# Substitutions in a minibinder against Serratia Fumarase D

This site on Fumarase D from Serratia posed a problem of mixed chemistry: aliphatic side chains lay on helices among acidic and basic residues, next to a polar loop at the chain's end. Covering such a surface means displacing water from greasy and charged groups alike. No binding measurements entered this account; every structure and outcome was predicted.

Target sequence: MIDYSLYGLNENDVDEYRTQICCLIGKSVIQVLSSNKPISKQNLISYLLHEVERQSDDYFQKLYRAAIEVIGVNGR

Starting minibinder, 80 residues: SELEAELAELEAELSDLKTDRMDFQGVLVYLEGKMAAAAANGKPPSPVIVYYHGRIQEMLAETEALIAEVEAEIAEVKAQ

A model of the two together, with the target as the first chain:
């Protein structure tokens, strides 16, 4: 249910990016748990924000933005 | 009863939304902390921090609007 066009991605690239987005979310879960913090949107998004600030590559910036949107946006 | 089931579902949705609100407020504290640290060093905050400060405020505003809507629905159900 994610509209990837909102993050600068198109449908032709979805499978390529989906795997990397899942890897980023999984990495964030591992890092939050390693810090003895509960899994929450706050902790996951804050970790991803910390990491994206260190990224200068536009491609990775788009991946981090997509991961943040997946975690933050609920299907209502 | 149908009303009791509807109320329980609305209360669960409200609880989830309040958790989201708390989470987004925490992310804003993080972002505002990064902006304050930059100011303390005589530097502007990074553009990515400024962008997400605005974006998280949008998510929070949407969450608060949904909370108000669900609270109104709960009040309507309870009035029956």
């Amino acid at each position: 249910m994610i509209d990837y066009s909102l993050y600068g991605l198109n449908e032709n690239d979805v499978d390529e990016y989906r795997t990397q987005i899942c890897c980023l979310i999984g990495k964030s879960v591992i890092q939050v748990l390693s810090s003895n913090k509960p899994i929450s949107k706050q902790n996951l998004i804050s970790y991803l924000l910390h990491e994206v600030e260190r990224q200068s590559d536009d491609y990775f910036q788009k991946l981090y933005r997509a991961a943040i949107e997946v975690i933050g946006v609920n299907g209502r | 009863s149908e009303l009791e089931a509807e109320l329980a579902e609305l209360e669960a949705e409200l609880s989830d939304l309040k958790t989201d609100r708390m989470d987004f407020q925490g992310v804003l504290v993080y972002l505002e902390g990064k902006m304050a640290a930059a100011a303390a060093n005589g530097k502007p905050p990074s553009p990515v921090i400024v962008y997400y400060h605005g974006r998280i405020q949008e998510m929070l505003a949407e969450t608060e609007a949904l909370i108000a809507e669900v609270e109104a629905e709960i009040a309507e159900v309870k009035a029956q």

Each design was made from the incumbent, the best design up to that point. Substitutions always refer to the binder.

1. F24H+V48W+Y52I altered both helices. Phe24 in helix 1 had rested on target Gly72; in helix 2, Val48 had touched target Val52 and Glu53, and Tyr52 target Leu49, Arg65 and Ile68. The combination was computed to be strongly unfavorable. No reliable binding pose emerged; crowding by tryptophan was one possible cause.

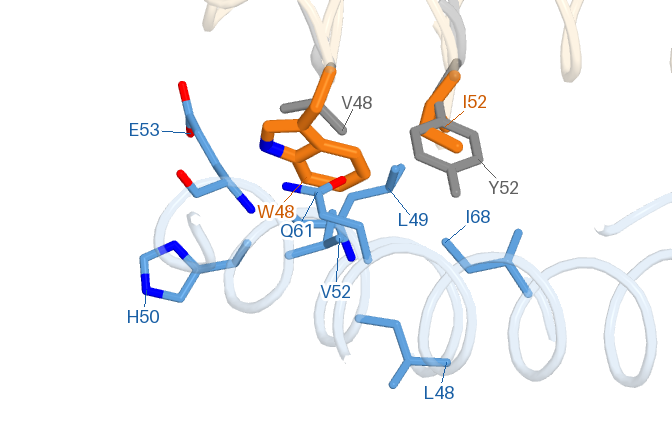
Y52I and V48W overlaid on the incumbent's pose near target Leu49, Val52 and Ile68, with old side chains gray, new ones orange and target residues blue. In every panel, a dashed line is a polar contact in that particular model; the discussion ignores those that don't recur across predictions.

2. V48F+M59V replaced Val48, beside target Val52 and Glu53, and Met59, which lay against target Glu69 and Gly72. This helix 2 pair was also computed to be very unfavorable, and the binder could not be placed confidently. Phenylalanine may have been too bulky, or valine too short.

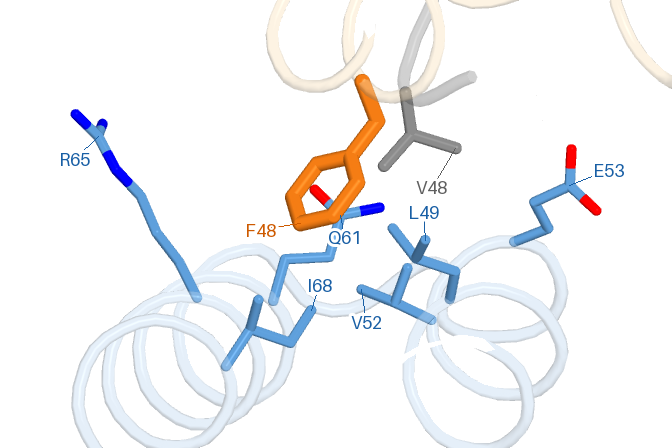
V48F among target Val52, Glu53 and Arg65.

3. D20V+K34E+V48R changed Val48 again, along with two helix 1 residues that formed salt bridges: Asp20 to target Lys41 and Arg76, and Lys34 to target Glu53. The computed effect was highly unfavorable, leaving the pose uncertain. Lost charge pairing plausibly contributed, as might the long arginine.

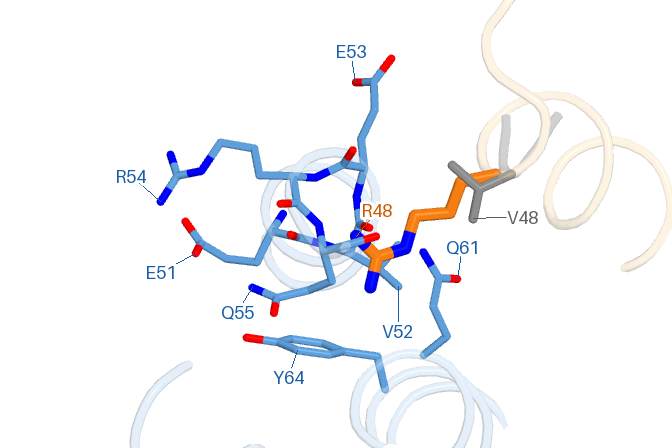
V48R overlaid on the incumbent's pose near target Val52, Glu53 and Gln61.

4. Y30S+K34H fell in helix 1, where Tyr30 had covered target Ser46, Leu49 and His50, and Lys34 had paired with target Glu53. It was computed to be unfavorable. Ser30 only grazed target Ser46, and His34 target Glu53, suggesting that the shorter side chains lacked reach.

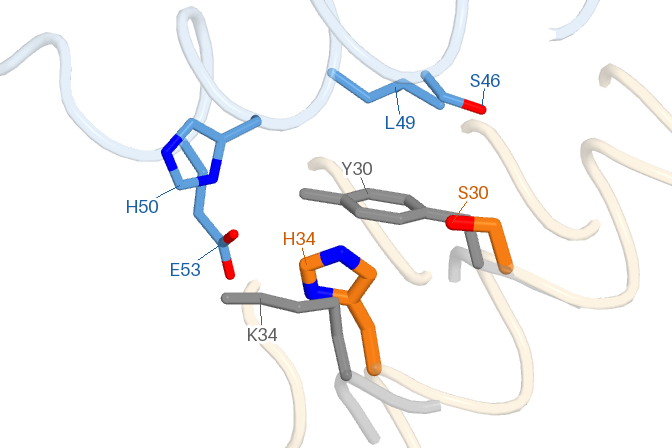
Y30S and K34H opposite target Ser46, Leu49, His50 and Glu53.

5. S46K+Y52M replaced the binder's loop Ser46, hydrogen-bonded to target Glu53, and Tyr52, seated on target Leu49, Arg65 and Ile68. The pair was computed to be favorable and was carried forward. Lys46 lay along target Glu53 and hydrogen-bonded to its backbone, while Met52 kept the tyrosine's partners. Binder Val48 shifted from target Glu53 to Arg65, and binder Asp20 lost its bridge to target Arg76. Either lysine's reach or methionine's flexibility could have explained the gain.

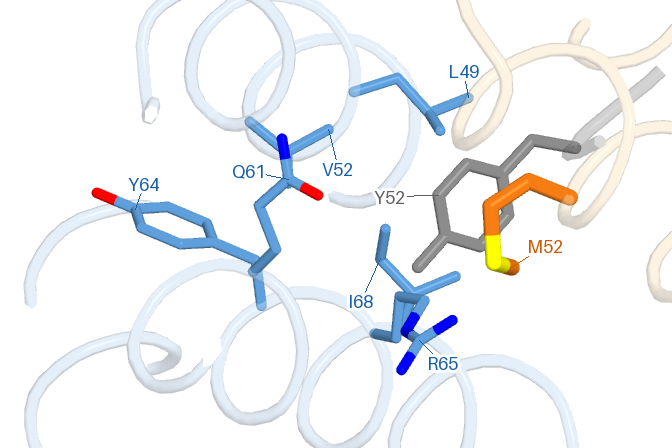
Y52M beside target Leu49, Arg65 and Ile68.

6. In helix 2, E62Q+E71K+A72G changed Glu62, salt-bridged to target Arg76, and two residues without lasting target contacts. The computed result was essentially neutral, so the incumbent stayed. None of the new residues engaged the target steadily, which suggested that this bridge was dispensable.

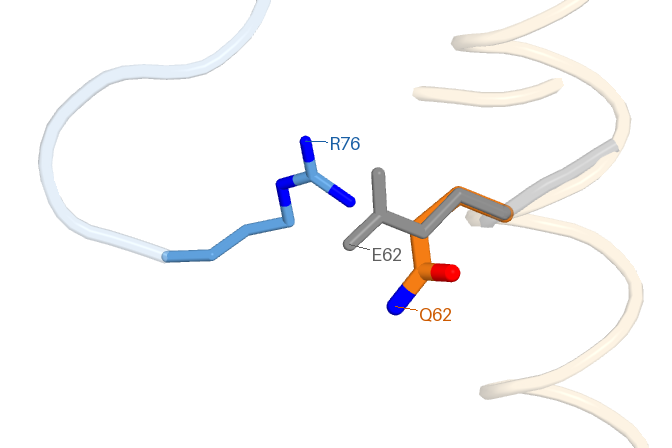
E62Q near target Arg76.

7. M52W+L66W put tryptophans in helix 2, replacing Met52, on target Leu49, Arg65 and Ile68, and Leu66, which had no steady partner. Little change was computed, and neither was kept. Trp52 retained those contacts and added target Glu69, Trp66 found no partner, and binder Lys46 lost its backbone hydrogen bond. Position 52 apparently had room for a large ring.

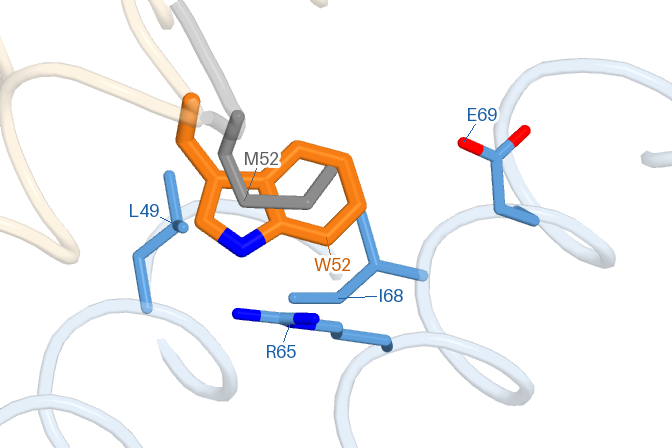
M52W against target Leu49, Arg65, Ile68 and Glu69.

8. M22Y+F24Y+L31R altered helix 1, where Met22 had brushed target Gln42, Phe24 had met target Gly72, and Leu31 had covered target Leu49. The design was computed to be unfavorable. Tyr22 remained peripheral, Tyr24 hydrogen-bonded to target Lys41 and the Gly72 backbone, and Arg31 bridged to target Glu53. However, binder positions 30 and 31 both left target Leu49, and the new polar bonds probably failed to repay that lost hydrophobic cover.

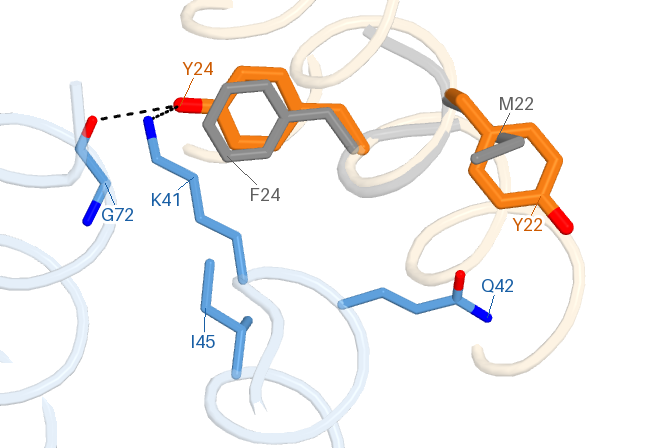
F24Y and M22Y near target Lys41, Gln42 and Gly72.

9. G26N+K46R+M59E replaced helix 1 Gly26, marginally touching target Gln42; loop Lys46, on target Glu53; and Met59, against target Glu69, Gly72 and Val73. Together they were computed to be strongly unfavorable, with no dependable pose. Repulsion between Glu59 and target Glu69 was a plausible cause.

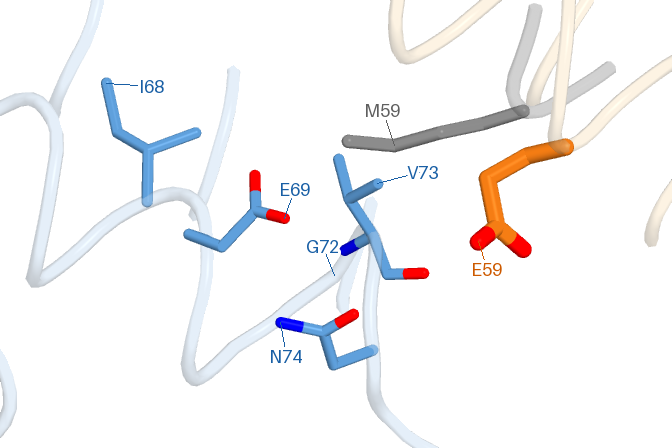
M59E beside target Glu69, Gly72 and Val73.

10. G26S+V27A+K34S changed helix 1 at Gly26, near target Gln42; Val27, nestled against target Gln42 and Ile45; and Lys34, paired with target Glu53. A large unfavorable effect was computed. Ser26 hydrogen-bonded to target Gln42, but Ala27 scarcely reached target Ile45 and Leu49, and Ser34 offered a hydrogen bond in place of the salt bridge. The lost packing and charge likely outweighed the new bonds.

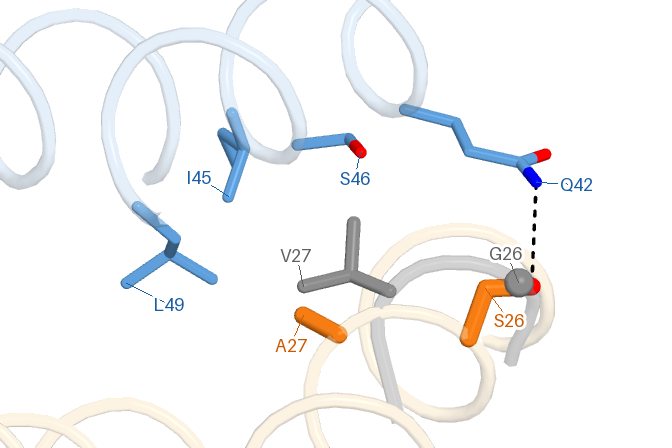
V27A and G26S facing target Gln42, Ile45 and Leu49.

11. M52L+R55K exchanged Met52, on target Leu49, Arg65 and Ile68, and its helix 2 neighbor Arg55, bridged to target Glu69 but close to the positive target Arg76. The pair was computed to be very unfavorable. Leu52 kept the same partners, whereas Lys55 touched target Glu69 without a salt bridge. This pointed to a need for arginine's longer, forked side chain, although leucine's branching may also have mattered.

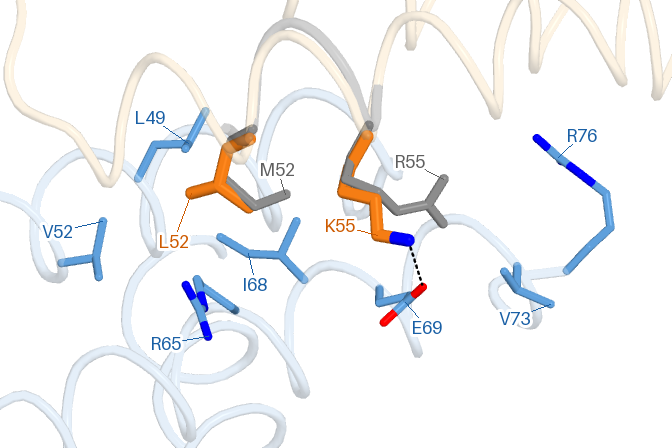
M52L and R55K with target Leu49, Arg65, Ile68 and Glu69.

12. Y30S+Y51W+R55H replaced Tyr30, on target Leu49; helix 2 Tyr51, on target Arg65; and Arg55, paired with target Glu69. The computed outcome was again highly unfavorable. The pose was unresolved, but serine and histidine were probably too short to preserve the old contacts.

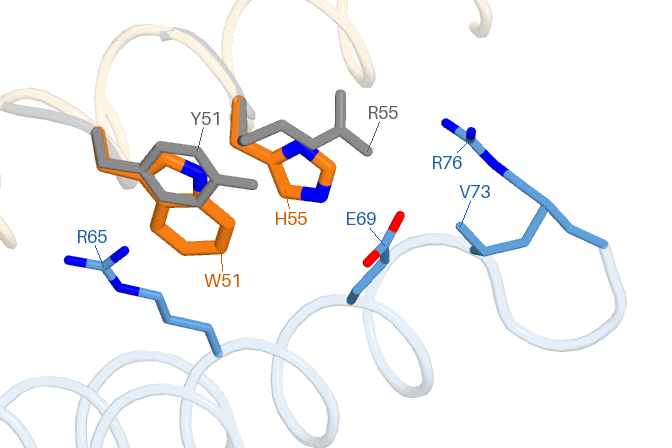
R55H and Y51W near target Arg65 and Glu69.

13. M59F+E62Q+L66W revisited helix 2: Met59 had touched target Glu69, Gly72 and Val73, Glu62 had bridged to target Arg76, and Leu66 had lacked a partner. Computed to be favorable, this design became the incumbent. Phe59 rested on target Glu69 and Gly72, Gln62 made no steady contact, and Trp66 lay across target Asn74, Gly75 and Arg76. Binder Glu13 gained a salt bridge to target Arg76, and binder Asp20 a hydrogen bond to target Asn74. Engaging this terminal loop probably helped, but seemingly depended on context, since E62Q and L66W had each appeared in a neutral design.

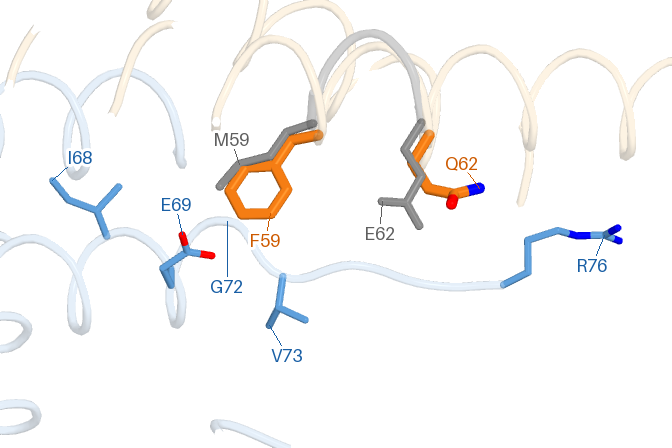
M59F and E62Q with target Glu69, Gly72 and Arg76.

14. L17I+Y51W changed helix 1 Leu17, which skimmed target Gly75, and Tyr51, which leaned on target Arg65. It was computed to be strongly unfavorable. Ile17 lost touch with the target, while Trp51 contacted target Arg65 and Glu69. Binder Met52 slipped off target Arg65 and binder Trp66 off target Gly75, but other contacts formed, so the size of the loss was not clearly explained.

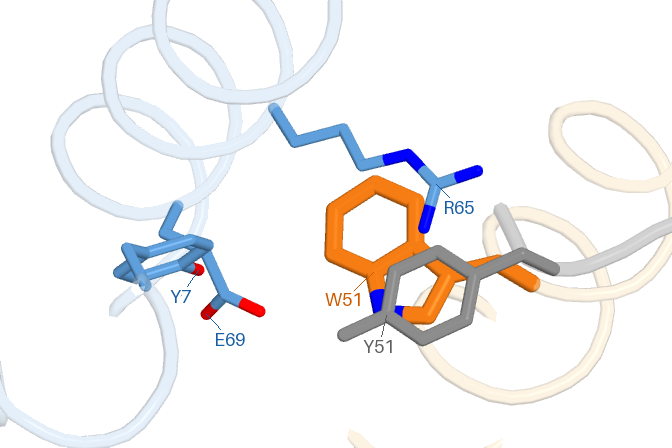
Y51W beside target Tyr7, Arg65 and Glu69.

15. D23T+Y30T+V48L replaced helix 1 Asp23, on target Lys41 and Gln42; Tyr30, on target Leu49 and His50; and Val48, on target Val52 and Arg65. The first two had also hydrogen-bonded to the target backbone. The set was computed to be very unfavorable and gave no trustworthy pose. Threonine may have been unable to make those bonds, and even leucine may have crowded position 48.

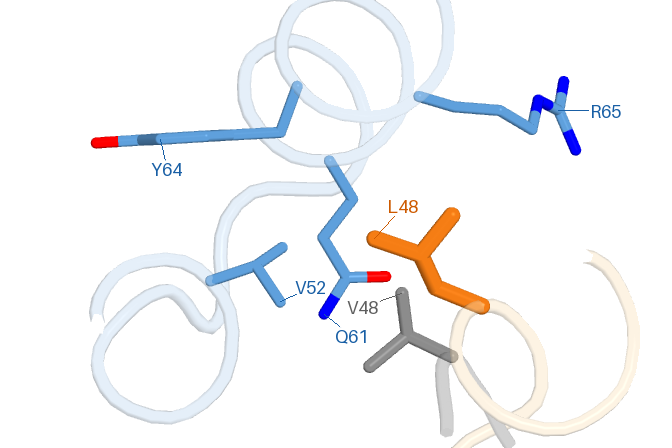
V48L among target Val52, Gln61, Tyr64 and Arg65.

16. E13K+D20L+K46R altered helix 1 Glu13, paired with target Arg76; Asp20, bonded to target Lys41 and Asn74; and Lys46, on target Glu53. The effect was computed to be highly unfavorable, with placement uncertain. Removing both acids presumably spoiled the match to the target's basic residues.

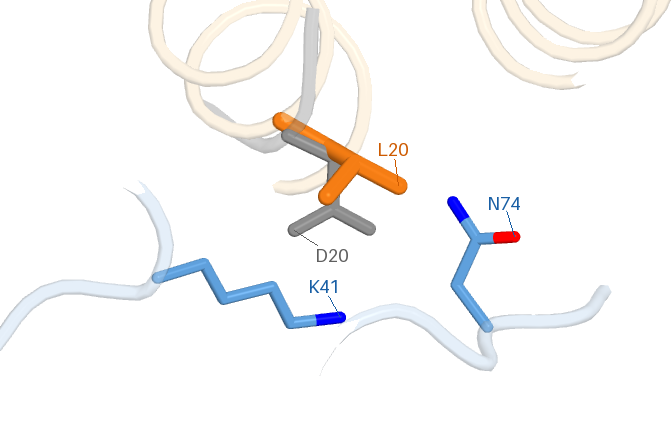
D20L overlaid on the incumbent's pose near target Lys41 and Asn74.

17. Q25K+F59M changed helix 1 Gln25, which had no stable target contact, and Phe59, on target Glu69 and Gly72. The design was computed to be about level with the incumbent and was not adopted. Lys25 stayed free and Met59 kept the ring's partners, suggesting that phenylalanine was not essential to the gain in design 13.

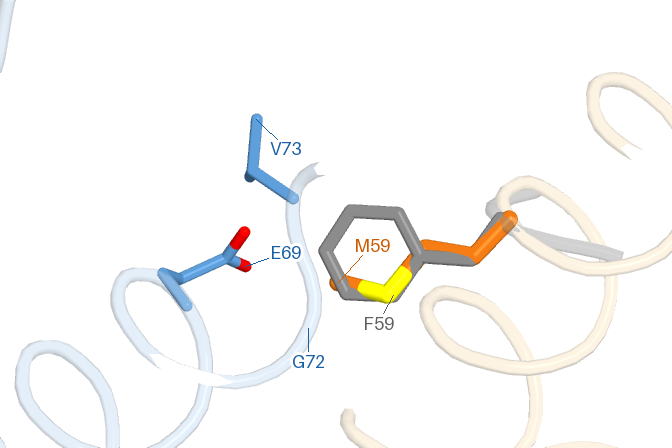
F59M against target Glu69, Gly72 and Val73.

18. F24V+Y30I+F59H replaced three aromatics: Phe24 on target Gly72, Tyr30 on target Leu49 and His50, and Phe59 on target Glu69 and Gly72. A strongly unfavorable result was computed, without a credible pose. Glycine leaves a flat patch on a helix, which smaller or more polar side chains may have covered poorly.

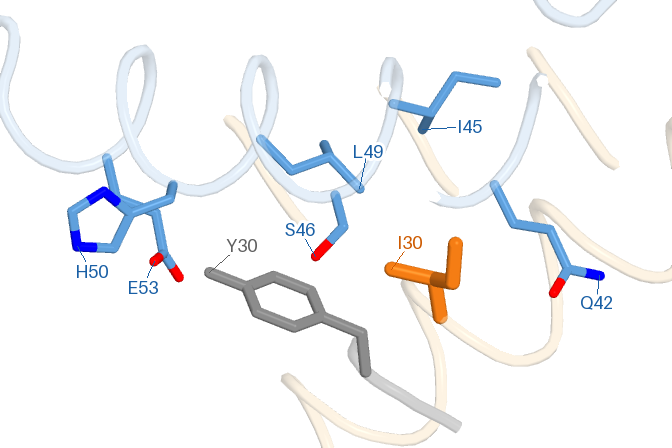
Y30I facing target Ser46, Leu49 and His50.

19. E13R+Y30N changed Glu13, bridged to target Arg76, and Tyr30, on target Leu49 and His50. It was computed to be unfavorable by a wide margin. Arg13 had no steady partner, Asn30 only brushed target Ser46, and binder Asp20 and Thr63 lost their hydrogen bonds to target Asn74. Charge reversal may have loosened the target's loop while the missing ring exposed its leucine.

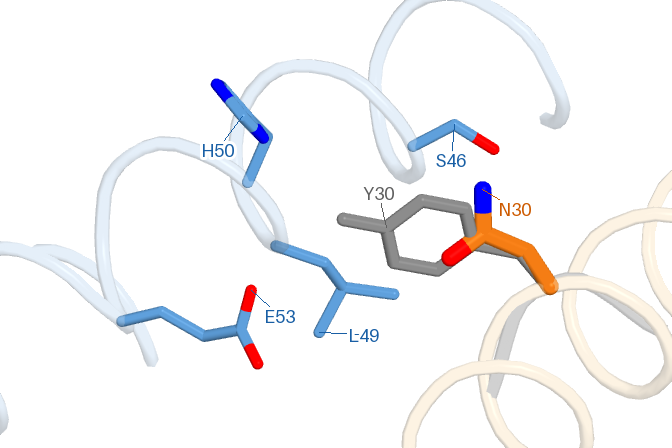
Y30N near target Ser46, Leu49 and His50.

Design 13 was the best overall, carrying S46K+Y52M+M59F+E62Q+L66W. It was computed to be far more favorable than the start, with a confidently predicted interface.

Final sequence: SELEAELAELEAELSDLKTDRMDFQGVLVYLEGKMAAAAANGKPPKPVIVYMHGRIQEFLAQTEAWIAEVEAEIAEVKAQ

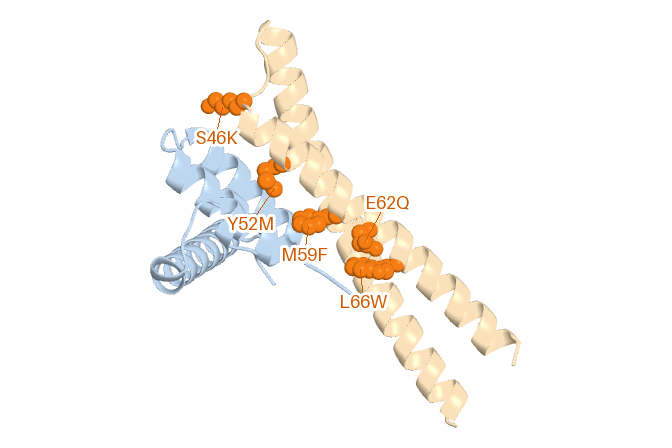
The final complex, with the target pale blue, the binder pale orange and side chains that differ from the start as orange spheres.

The predictions favored a hydrophobic center edged with complementary charges, although no substitution was tested alone. The binder's center used aliphatic Val27 and Leu31 and aromatic Tyr30 over target Ile45, Leu49 and His50, compact Val48 on target Val52, and methionine or tryptophan at 52 against target Ile68. Target Gly72 was best covered by Phe24 with phenylalanine or methionine at 59, and the target's terminal loop by Trp66.

At the rim, the predictions favored acids at binder positions 13, 20 and 23 toward target Arg76, Lys41 and Gln42, lysines at 34 and 46 toward target Glu53, and Arg55 toward target Glu69. They argued against enlarging binder Val48 or Tyr51, shrinking Val27 or Tyr30, putting short or polar side chains at 59, reversing the paired charges, or trading hydrophobic cover for extra polar bonds.